# Fitting a nanobody to an acidic face of a HipA subdomain protein

A surface rich in glutamate poses a chemical dilemma. Its carboxylates attract basic side chains but are costly to remove from water, so a binder must offer them polar partners while covering the uncharged patches between them. The target here, a bacterial HipA N-terminal subdomain 1 domain-containing protein, presents such a surface, mostly on strands and loops.

Target sequence: MGRIANVYYQGRLAGELEEVSNVEYTFAYSESYLIDGVPISFLLPLRQEPYTSEELLPFFDNLVSEGWLQKMQSQYQNIDEHDRFGLLVSNGKDLVGAVTVEPREAEDGTEE

Starting nanobody: EVQLVESGGGLVQAGGSLRLSCVASGITLSRYYTAWYRQPPGNERDWVATILRRRTYYADSVKGRFTVSRDNAKNTLYLQMNSLEPEDTATYYCWDRRNKIWGQGTLVTVSS

A model of the two together, with the target as the first chain:
């Protein structure tokens, strides 16, 4: 079962980040955001085509690294440090910068 | 032994329709990221459409005219192309993200 998160930029829904599997991640801007939004990162220019990666996309992975370092003083989180997606969404409202990430239920349209 | 084989291309008059198929062998196309691209004569390959699970994404130039779908039982990706225009003339390729393979392509020629 994959995991999905909504990605907000300055409080506006910008797109969806999905862990399709432990080796397949995607990010896609929402159609409404593409009309007049700004890229959430220079690494992720506006486009209709989804971005794909074998690991959590670099922009989001950098947010995990910064957030995780900043949280070390508040005690360890009981999350596998290799679960980058999990770390991202667990800290999704406290990320550095203008981006926030909130988990969402995965679509049940997956065929097995 | 892993292959993607496109078919269904041909010559069609503007305004007509074609349905492209991409049959996979040696791999399973189930819920993973798969896409159609096209390469117009003498030009670079352009993204056309993507299917990921049950979500579909389209380039602006084909939105509303093309429909991507997948039949998991037949291990086949489809592209239904309606209201074809001469600018749709290209070799169409399917691409499977998980196995990082391309098909050999099928030529679509749209005449005025």
């Amino acid at each position: 079962m994959g995991r999905i998160a909504n990605v907000y930029y300055q409080g506006r829904l910008a797109g969806e980040l999905e862990e399709v599997s432990n080796v397949e991640y995607t990010f896609a801007y929402s159609e409404s955001y593409l009309i007049d939004g700004v890229p959430i990162s220079f690494l992720l220019p506006l486009r209709q085509e989804p971005y794909t990666s074998e690991e959590l996309l670099p922009f989001f992975d950098n947010l995990v690294s910064e957030g995780w370092l900043q949280k070390m003083q508040s005690q360890y989180q009981n999350i596998d440090e290799h679960d980058r997606f999990g770390l991202l969404v667990s800290n999704g409202k406290d990320l550095v910068g203008a981006v926030t990430v909130e988990p969402r239920e995965a679509e049940d349209g997956t065929e097995e | 032994e892993v292959q993607l084989v496109e078919s269904g291309g041909g010559l069609v008059q503007a305004g007509g329709s074609l349905r492209l198929s991409c049959v996979a062998s040696g791999i399973t196309l189930s819920r993973y990221y798969t896409a159609w691209y096209r390469q117009p004569p003498g030009n670079e390959r352009d993204w056309v459409a993507t299917i990921l699970r049950r979500r579909t994404y389209y380039a602006d130039s084909v939105k509303g005219r093309f429909t991507v779908s997948r039949d998991n039982a037949k291990n086949t990706l489809y592209l239904q192309m309606n209201s074809l225009e001469p600018e749709d003339t290209a070799t169409y390729y399917c691409w499977d993200r998980r196995n990082k393979i391309w098909g050999q392509g099928t030529l679509v020629t749209v005449s005025s």

All structures and binding outcomes described here come from computation, and none has been measured. Numbering is sequential along each chain and follows no antibody scheme. Each step modifies the reference, the best design so far, and its changes are kept only after a gain in predicted binding.

In the starting model, the binder's CDR2 loop pairs Arg53, Arg54 and Arg55 with target Glu18, Glu111 and Glu16, respectively. Binder Tyr33, Thr50 and Tyr57 gather around target Pro50, while CDR3 reaches target Thr52 to Glu54. The framework meets target Glu31, Gln48 and Glu49.

## CDR2 and its CDR1 neighbours

Step 1 combines Tyr33Phe in CDR1 with Arg55Lys in CDR2 and gives a predicted loss. In the reference, binder Tyr33 rests on target Pro50 and Thr52, and Arg55 forms a salt bridge with target Glu16. Although ring and charge are preserved, the variant cannot be placed reliably, suggesting that the hydroxyl, the guanidinium group or both matter here.

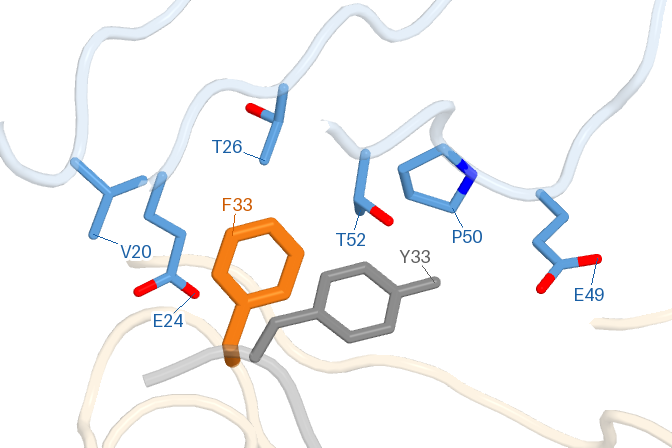
Tyr33Phe, with the old side chain in gray, the new one in orange and target residues, including Pro50 and Thr52, in blue. Dashes in these pictures mark polar contacts in a single prediction; the text follows the consensus of the predictions, so the two can differ.

In step 2, Ser30Asp in CDR1 and Arg55Thr also bring a predicted loss. Binder Ser30 has no stable partner, whereas threonine at 55 cannot keep the salt bridge to target Glu16. No dependable pose emerges, perhaps because both changes make the binder less positive against an acidic surface.

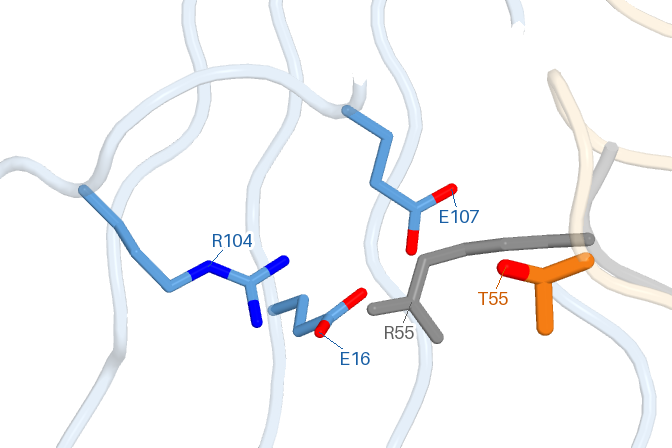
Arg55Thr, overlaid on the reference pose, near target Glu16, Arg104 and Glu107.

Step 3 joins Ser30Asn to the CDR2 changes Leu52Arg and Arg53Ser, and the result is a predicted loss. The original binder Leu52 lies against target Thr26, and Arg53 pairs with target Glu18. An arginine one position earlier apparently does not compensate, although the variant's placement is too uncertain to show why.

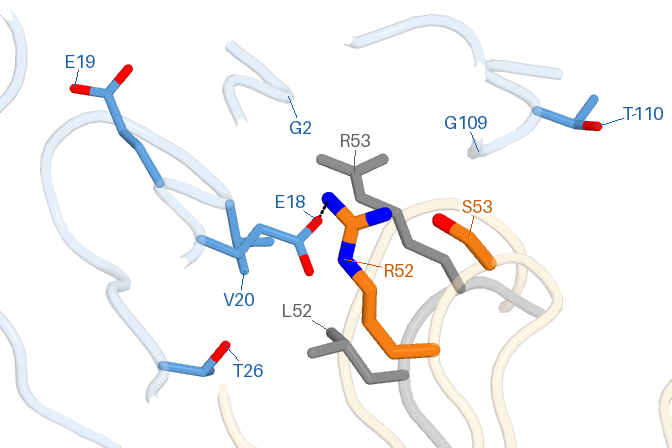
Arg53Ser and Leu52Arg beside target Glu18, Val20 and Thr26.

Thr50Val and Leu52Gly, both in CDR2, produce a predicted loss in step 4. The replaced residues touch target Pro50 and Thr26, respectively, and the new contacts are unresolved. Valine keeps threonine's shape without its hydroxyl, while glycine removes a packing side chain and may loosen the loop.

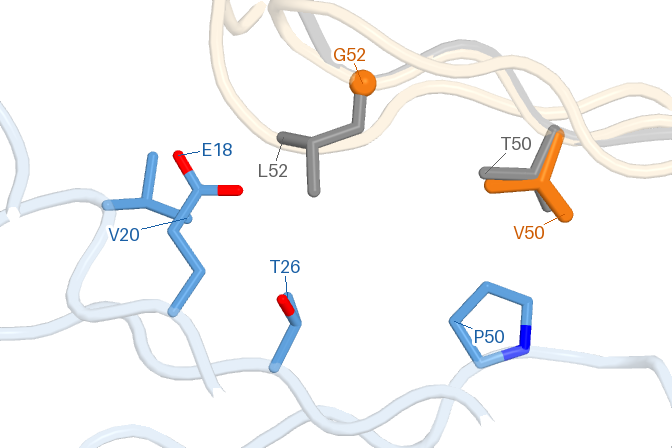
Thr50Val and Leu52Gly, overlaid on the reference pose, with target Thr26 and Pro50.

Step 5 introduces Tyr32Arg in CDR1 with Thr50His and Arg54Gln in CDR2, for a predicted loss. Binder Tyr32 only grazes target Glu24 in the reference. Histidine may crowd target Pro50, and glutamine lacks the charge that pairs with target Glu111, but without a trustworthy pose both explanations remain conjecture.

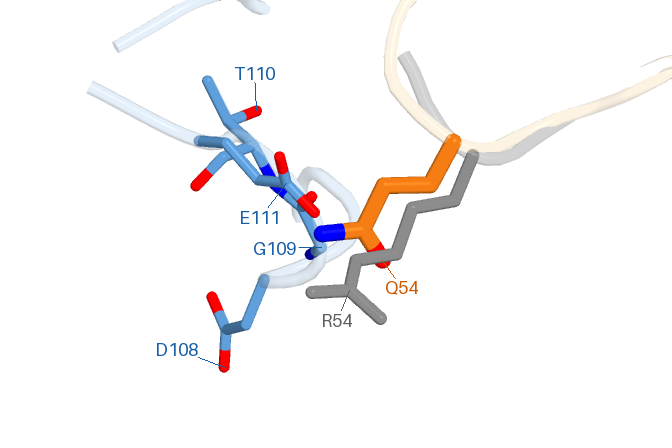
Arg54Gln, overlaid on the reference pose, beside target Asp108 to Glu111.

## CDR3, CDR1 and the surface around target Glu24

In step 6, the CDR3 changes Arg97Ser and Lys100His lead to a predicted loss. Binder Arg97 lies against target Thr52 and hydrogen-bonds to it and to the Ser53 backbone, while binder Lys100 pairs with target Glu54. The variant has no clear pose, and a short serine and a largely neutral histidine probably cannot maintain these interactions.

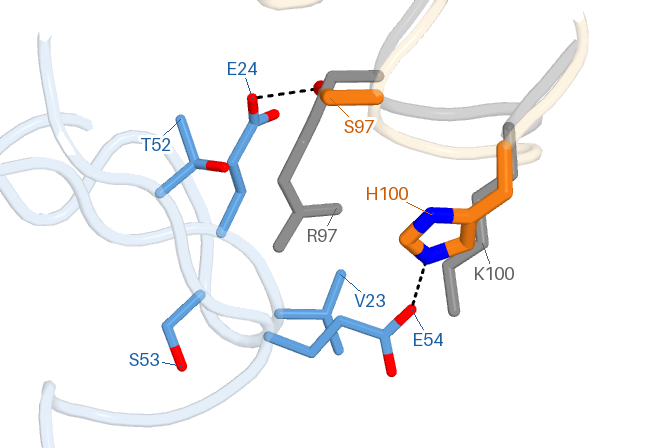
Arg97Ser and Lys100His with target Thr52, Ser53 and Glu54.

Step 7, Arg31Tyr with Tyr32Lys in CDR1, leaves predicted binding essentially unchanged. The new Tyr31 brushes target Gly109, where arginine has no lasting contact, and Lys32 gives up a marginal touch on target Glu24. Both positions appear peripheral in this pose, and the starting design remains the reference.

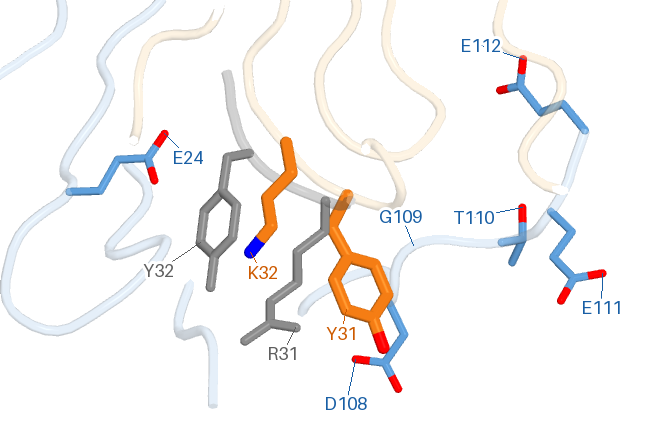
Arg31Tyr and Tyr32Lys with target Glu24 and the segment around Gly109.

Step 8 pairs Tyr32Leu with Arg97Phe and yields a large predicted gain. Binder Leu32 makes no persistent contact, while Phe97 trades arginine's hydrogen bonds for packing against target Glu24, Thr52 and Ser53. Elsewhere, binder Arg98 gains a salt bridge to target Glu24, Trp47 reaches target Pro50, and Lys63 hydrogen-bonds to target Gln48. A ring may suit the carbon-rich parts of this polar patch, though neither change is tested alone. Both enter the reference.

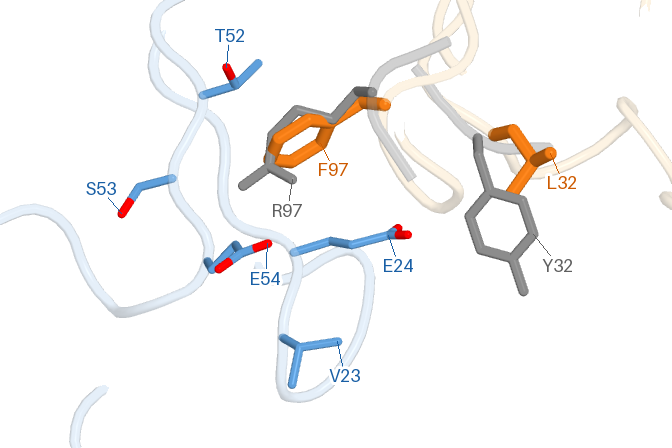
Arg97Phe and Tyr32Leu with target Glu24, Thr52 and Ser53.

With Arg54Val and Phe97Ala, step 9 incurs a large predicted loss. In the new reference, binder Arg54 leans on target Asp108, and Phe97 covers the patch around target Thr52. Both replacements are much smaller and plausibly fall short of these partners, but the complex cannot be modelled with confidence.

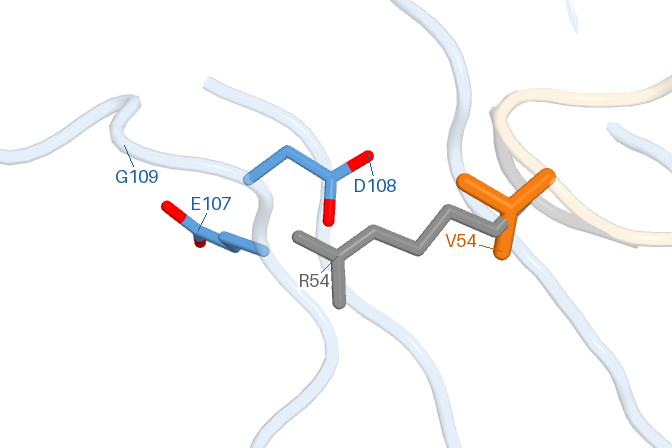
Arg54Val near target Glu107, Asp108 and Gly109.

## The acidic strand and the target's tail

Step 10 makes Ser30Tyr, Leu52Trp and Arg54Gln, and the predicted loss is large. Binder Ser30 skims target Gly109, Leu52 sits on target Val20 and Thr26, and Arg54 meets target Asp108. Tryptophan may be too bulky for leucine's place, although no reliable pose is available to confirm a clash.

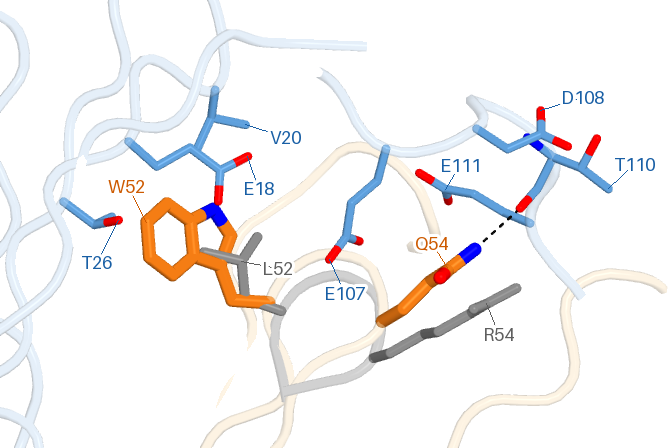
Leu52Trp and Arg54Gln with target Val20, Thr26 and Asp108.

Arg55Lys and Phe97Tyr give a predicted loss in step 11. Binder Arg55 bridges target Glu16 and Glu18, whereas lysine holds only Glu16. Tyr97 keeps target Thr52 but lets go of Glu24 and Ser53. The pose also shifts: binder Tyr33 moves from target Pro50 to Val20, Leu52 does the reverse, and Trp47 leaves Pro50. Even conservative substitutions can thus rearrange a modelled interface.

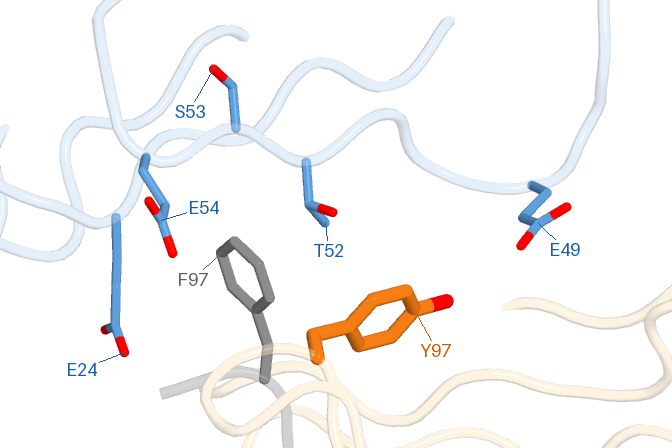
Phe97Tyr beside target Glu24, Thr52 and Ser53.

Step 12 alters CDR2 through Arg53Pro, Arg54Ile and Tyr57Thr, at a large predicted loss. The two arginines engage target Glu18 and Asp108, and the tyrosine covers target Ala28 and Pro50. Lost charge, reduced packing and a backbone constrained by proline could each explain why the variant finds no convincing placement.

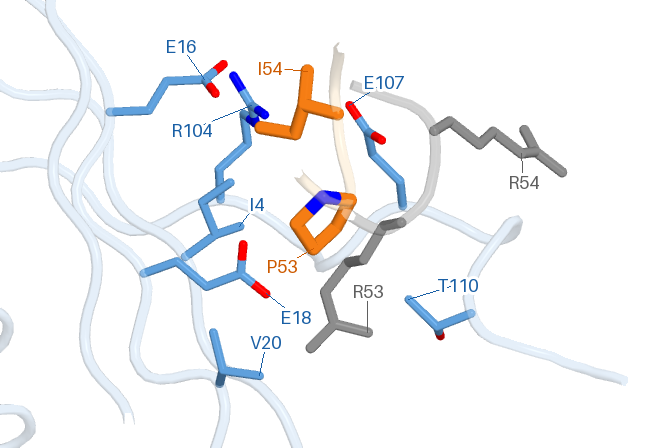
Arg54Ile and Arg53Pro, overlaid on the reference pose, near target Glu16, Glu18 and Glu107.

In step 13, Arg31Thr and Arg53Gly likewise cause a large predicted loss. Binder Arg31, initially without a partner, contacts target Thr110 and pairs with Glu111 in this reference, while Arg53 pairs with target Glu18. The variant's contacts are uncertain, but neither replacement can form a salt bridge.

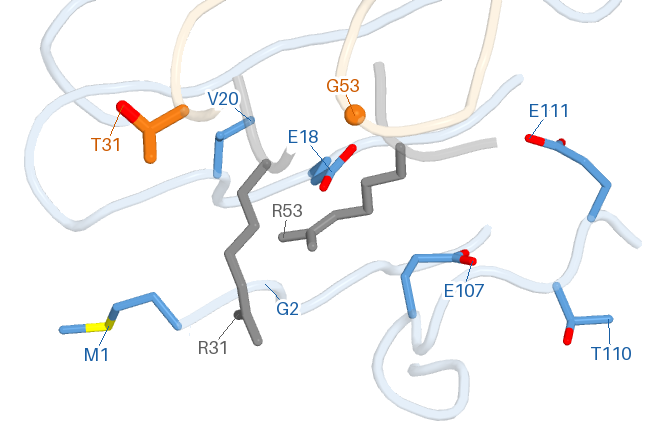
Arg53Gly and Arg31Thr with target Glu18, Thr110 and Glu111.

Step 14 tests Ser30Asn with Arg55Asn and returns a large predicted loss. The pose is undetermined. Binder Ser30 has little contact to lose, whereas neutral asparagine at 55 forfeits the salt bridges to target Glu16 and Glu18. These seem to outweigh any repulsion between binder Arg55 and nearby target Arg104.

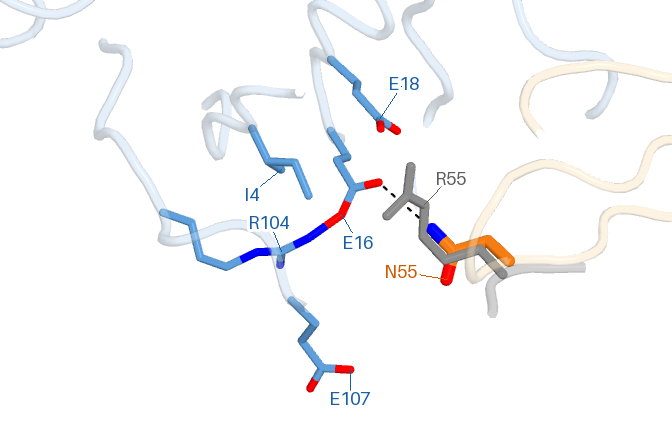
Arg55Asn among target Glu16, Glu18 and Arg104.

## The surface around target Glu18 and Val20

Tyr33Leu and Leu52Thr, made in step 15, deliver a predicted gain. Binder Leu33 keeps target Thr52 and exchanges Pro50 for Glu24 and Thr26. Binder Thr52 stays against target Val20, leaves Thr26 and adds a hydrogen bond to Glu18. Binder Arg54 now reaches target Gly2 and Ile4 and bonds to Glu18 through its backbone. Arg53 and Arg55 lose their salt bridges to that glutamate, and Lys63 its bond to target Gln48. The smaller side chains may let CDR2 settle differently, with hydrogen bonds satisfying the carboxylate. Both changes are carried forward.

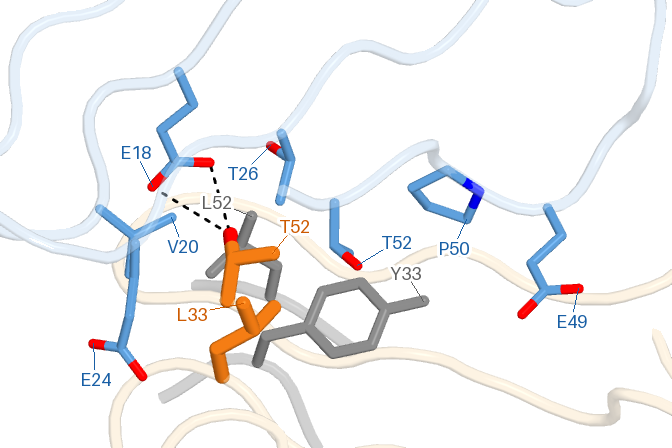
Tyr33Leu and Leu52Thr with target Glu18, Val20, Glu24, Thr26 and Thr52.

Step 16 combines Leu29Phe and Ser30Gln in CDR1 with Arg54Tyr, resulting in a predicted gain. Neither CDR1 position holds the target steadily before or after. Binder Tyr54 preserves the hydrogen bonds to target Gly2 and Glu18, exchanges packing on Ile4 for Gly2, Ala106 and Glu107, and adds a backbone bond to Thr110. Binder Leu32 takes over target Val20 from binder Thr52, and the Arg53 backbone bonds to target Glu18. The ring may help by spanning both ends of the target chain, but indirect CDR1 effects cannot be excluded. All three changes join the reference.

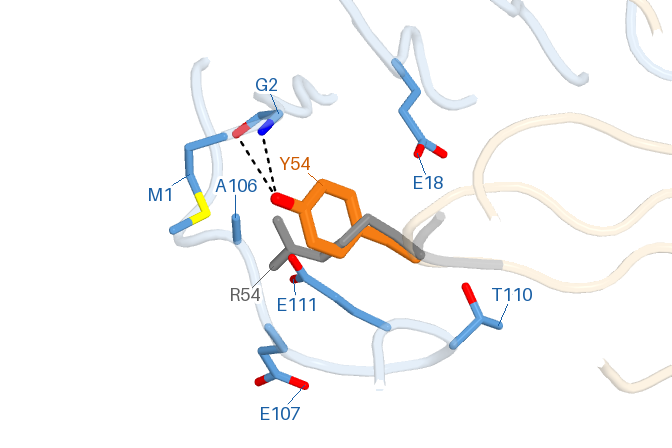
Arg54Tyr with target Gly2, Glu18, Ala106, Glu107 and Thr110.

Step 17 applies Thr52Leu and Tyr54Arg, restoring two starting residues, and a large predicted loss follows. Binder Leu52 touches target Glu18 and Val20 but has no hydroxyl to offer. Arg54 contacts target Thr110 and Glu111, abandoning Gly2 and Glu18, and the Arg53 backbone also releases Glu18. Salt bridges from binder Arg53 and Arg55 to that glutamate return, so charge pairing apparently cannot replace the lost hydrogen bonds and packing. The reference stands.

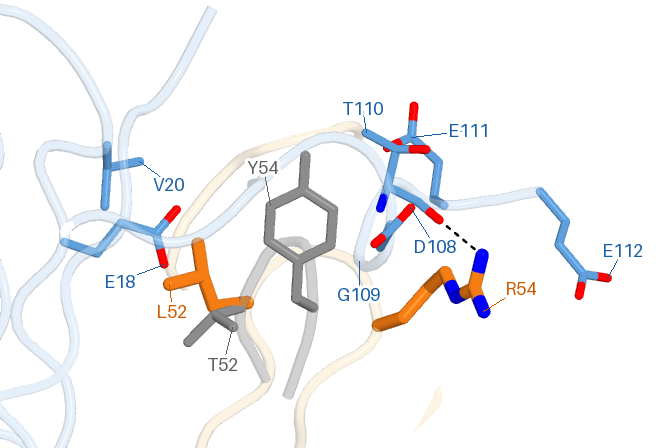
Tyr54Arg and Thr52Leu, with the old binder overlaid on the new pose, near target Glu18, Val20, Thr110 and Glu111.

## The interface as a whole

The best design is that of step 16, with a confidently modelled interface and a large predicted gain over the start. It carries Leu29Phe, Ser30Gln, Tyr32Leu, Tyr33Leu, Leu52Thr, Arg54Tyr and Arg97Phe.

Final sequence: EVQLVESGGGLVQAGGSLRLSCVASGITFQRLLTAWYRQPPGNERDWVATITRYRTYYADSVKGRFTVSRDNAKNTLYLQMNSLEPEDTATYYCWDFRNKIWGQGTLVTVSS

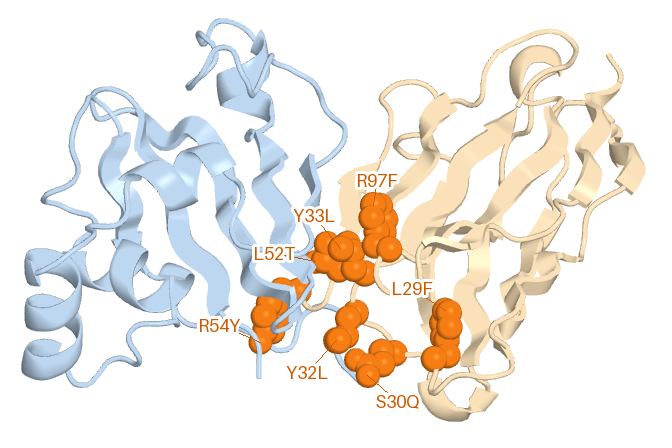
The final complex, with the target in pale blue, the binder in pale orange and side chains that differ from the start as orange spheres.

Because every step changes several residues, preferences at single positions are inferences. In CDR2, the predictions favor a small hydrogen-bonding threonine at binder position 52, facing target Glu18, and a tyrosine at 54 that packs against the target's termini. They favor leucines at 32 and 33, over target Val20, Glu24 and Thr26, and phenylalanine at 97 against target Thr52. Binder Trp47, Thr50 and Tyr57 maintain the packing around target Pro50, while basic Arg53, Arg55, Lys63 and Lys100 meet target Glu111, Glu16, Glu31 and Glu54, respectively.

The predictions disfavor designs that replace binder Arg53 or Arg55, even with lysine at 55, that put glycine, arginine or tryptophan at 52, or that put serine, alanine or tyrosine at 97. On this acidic face, they favor keeping selected salt bridges and filling the rest of the site with close packing and hydrogen bonds.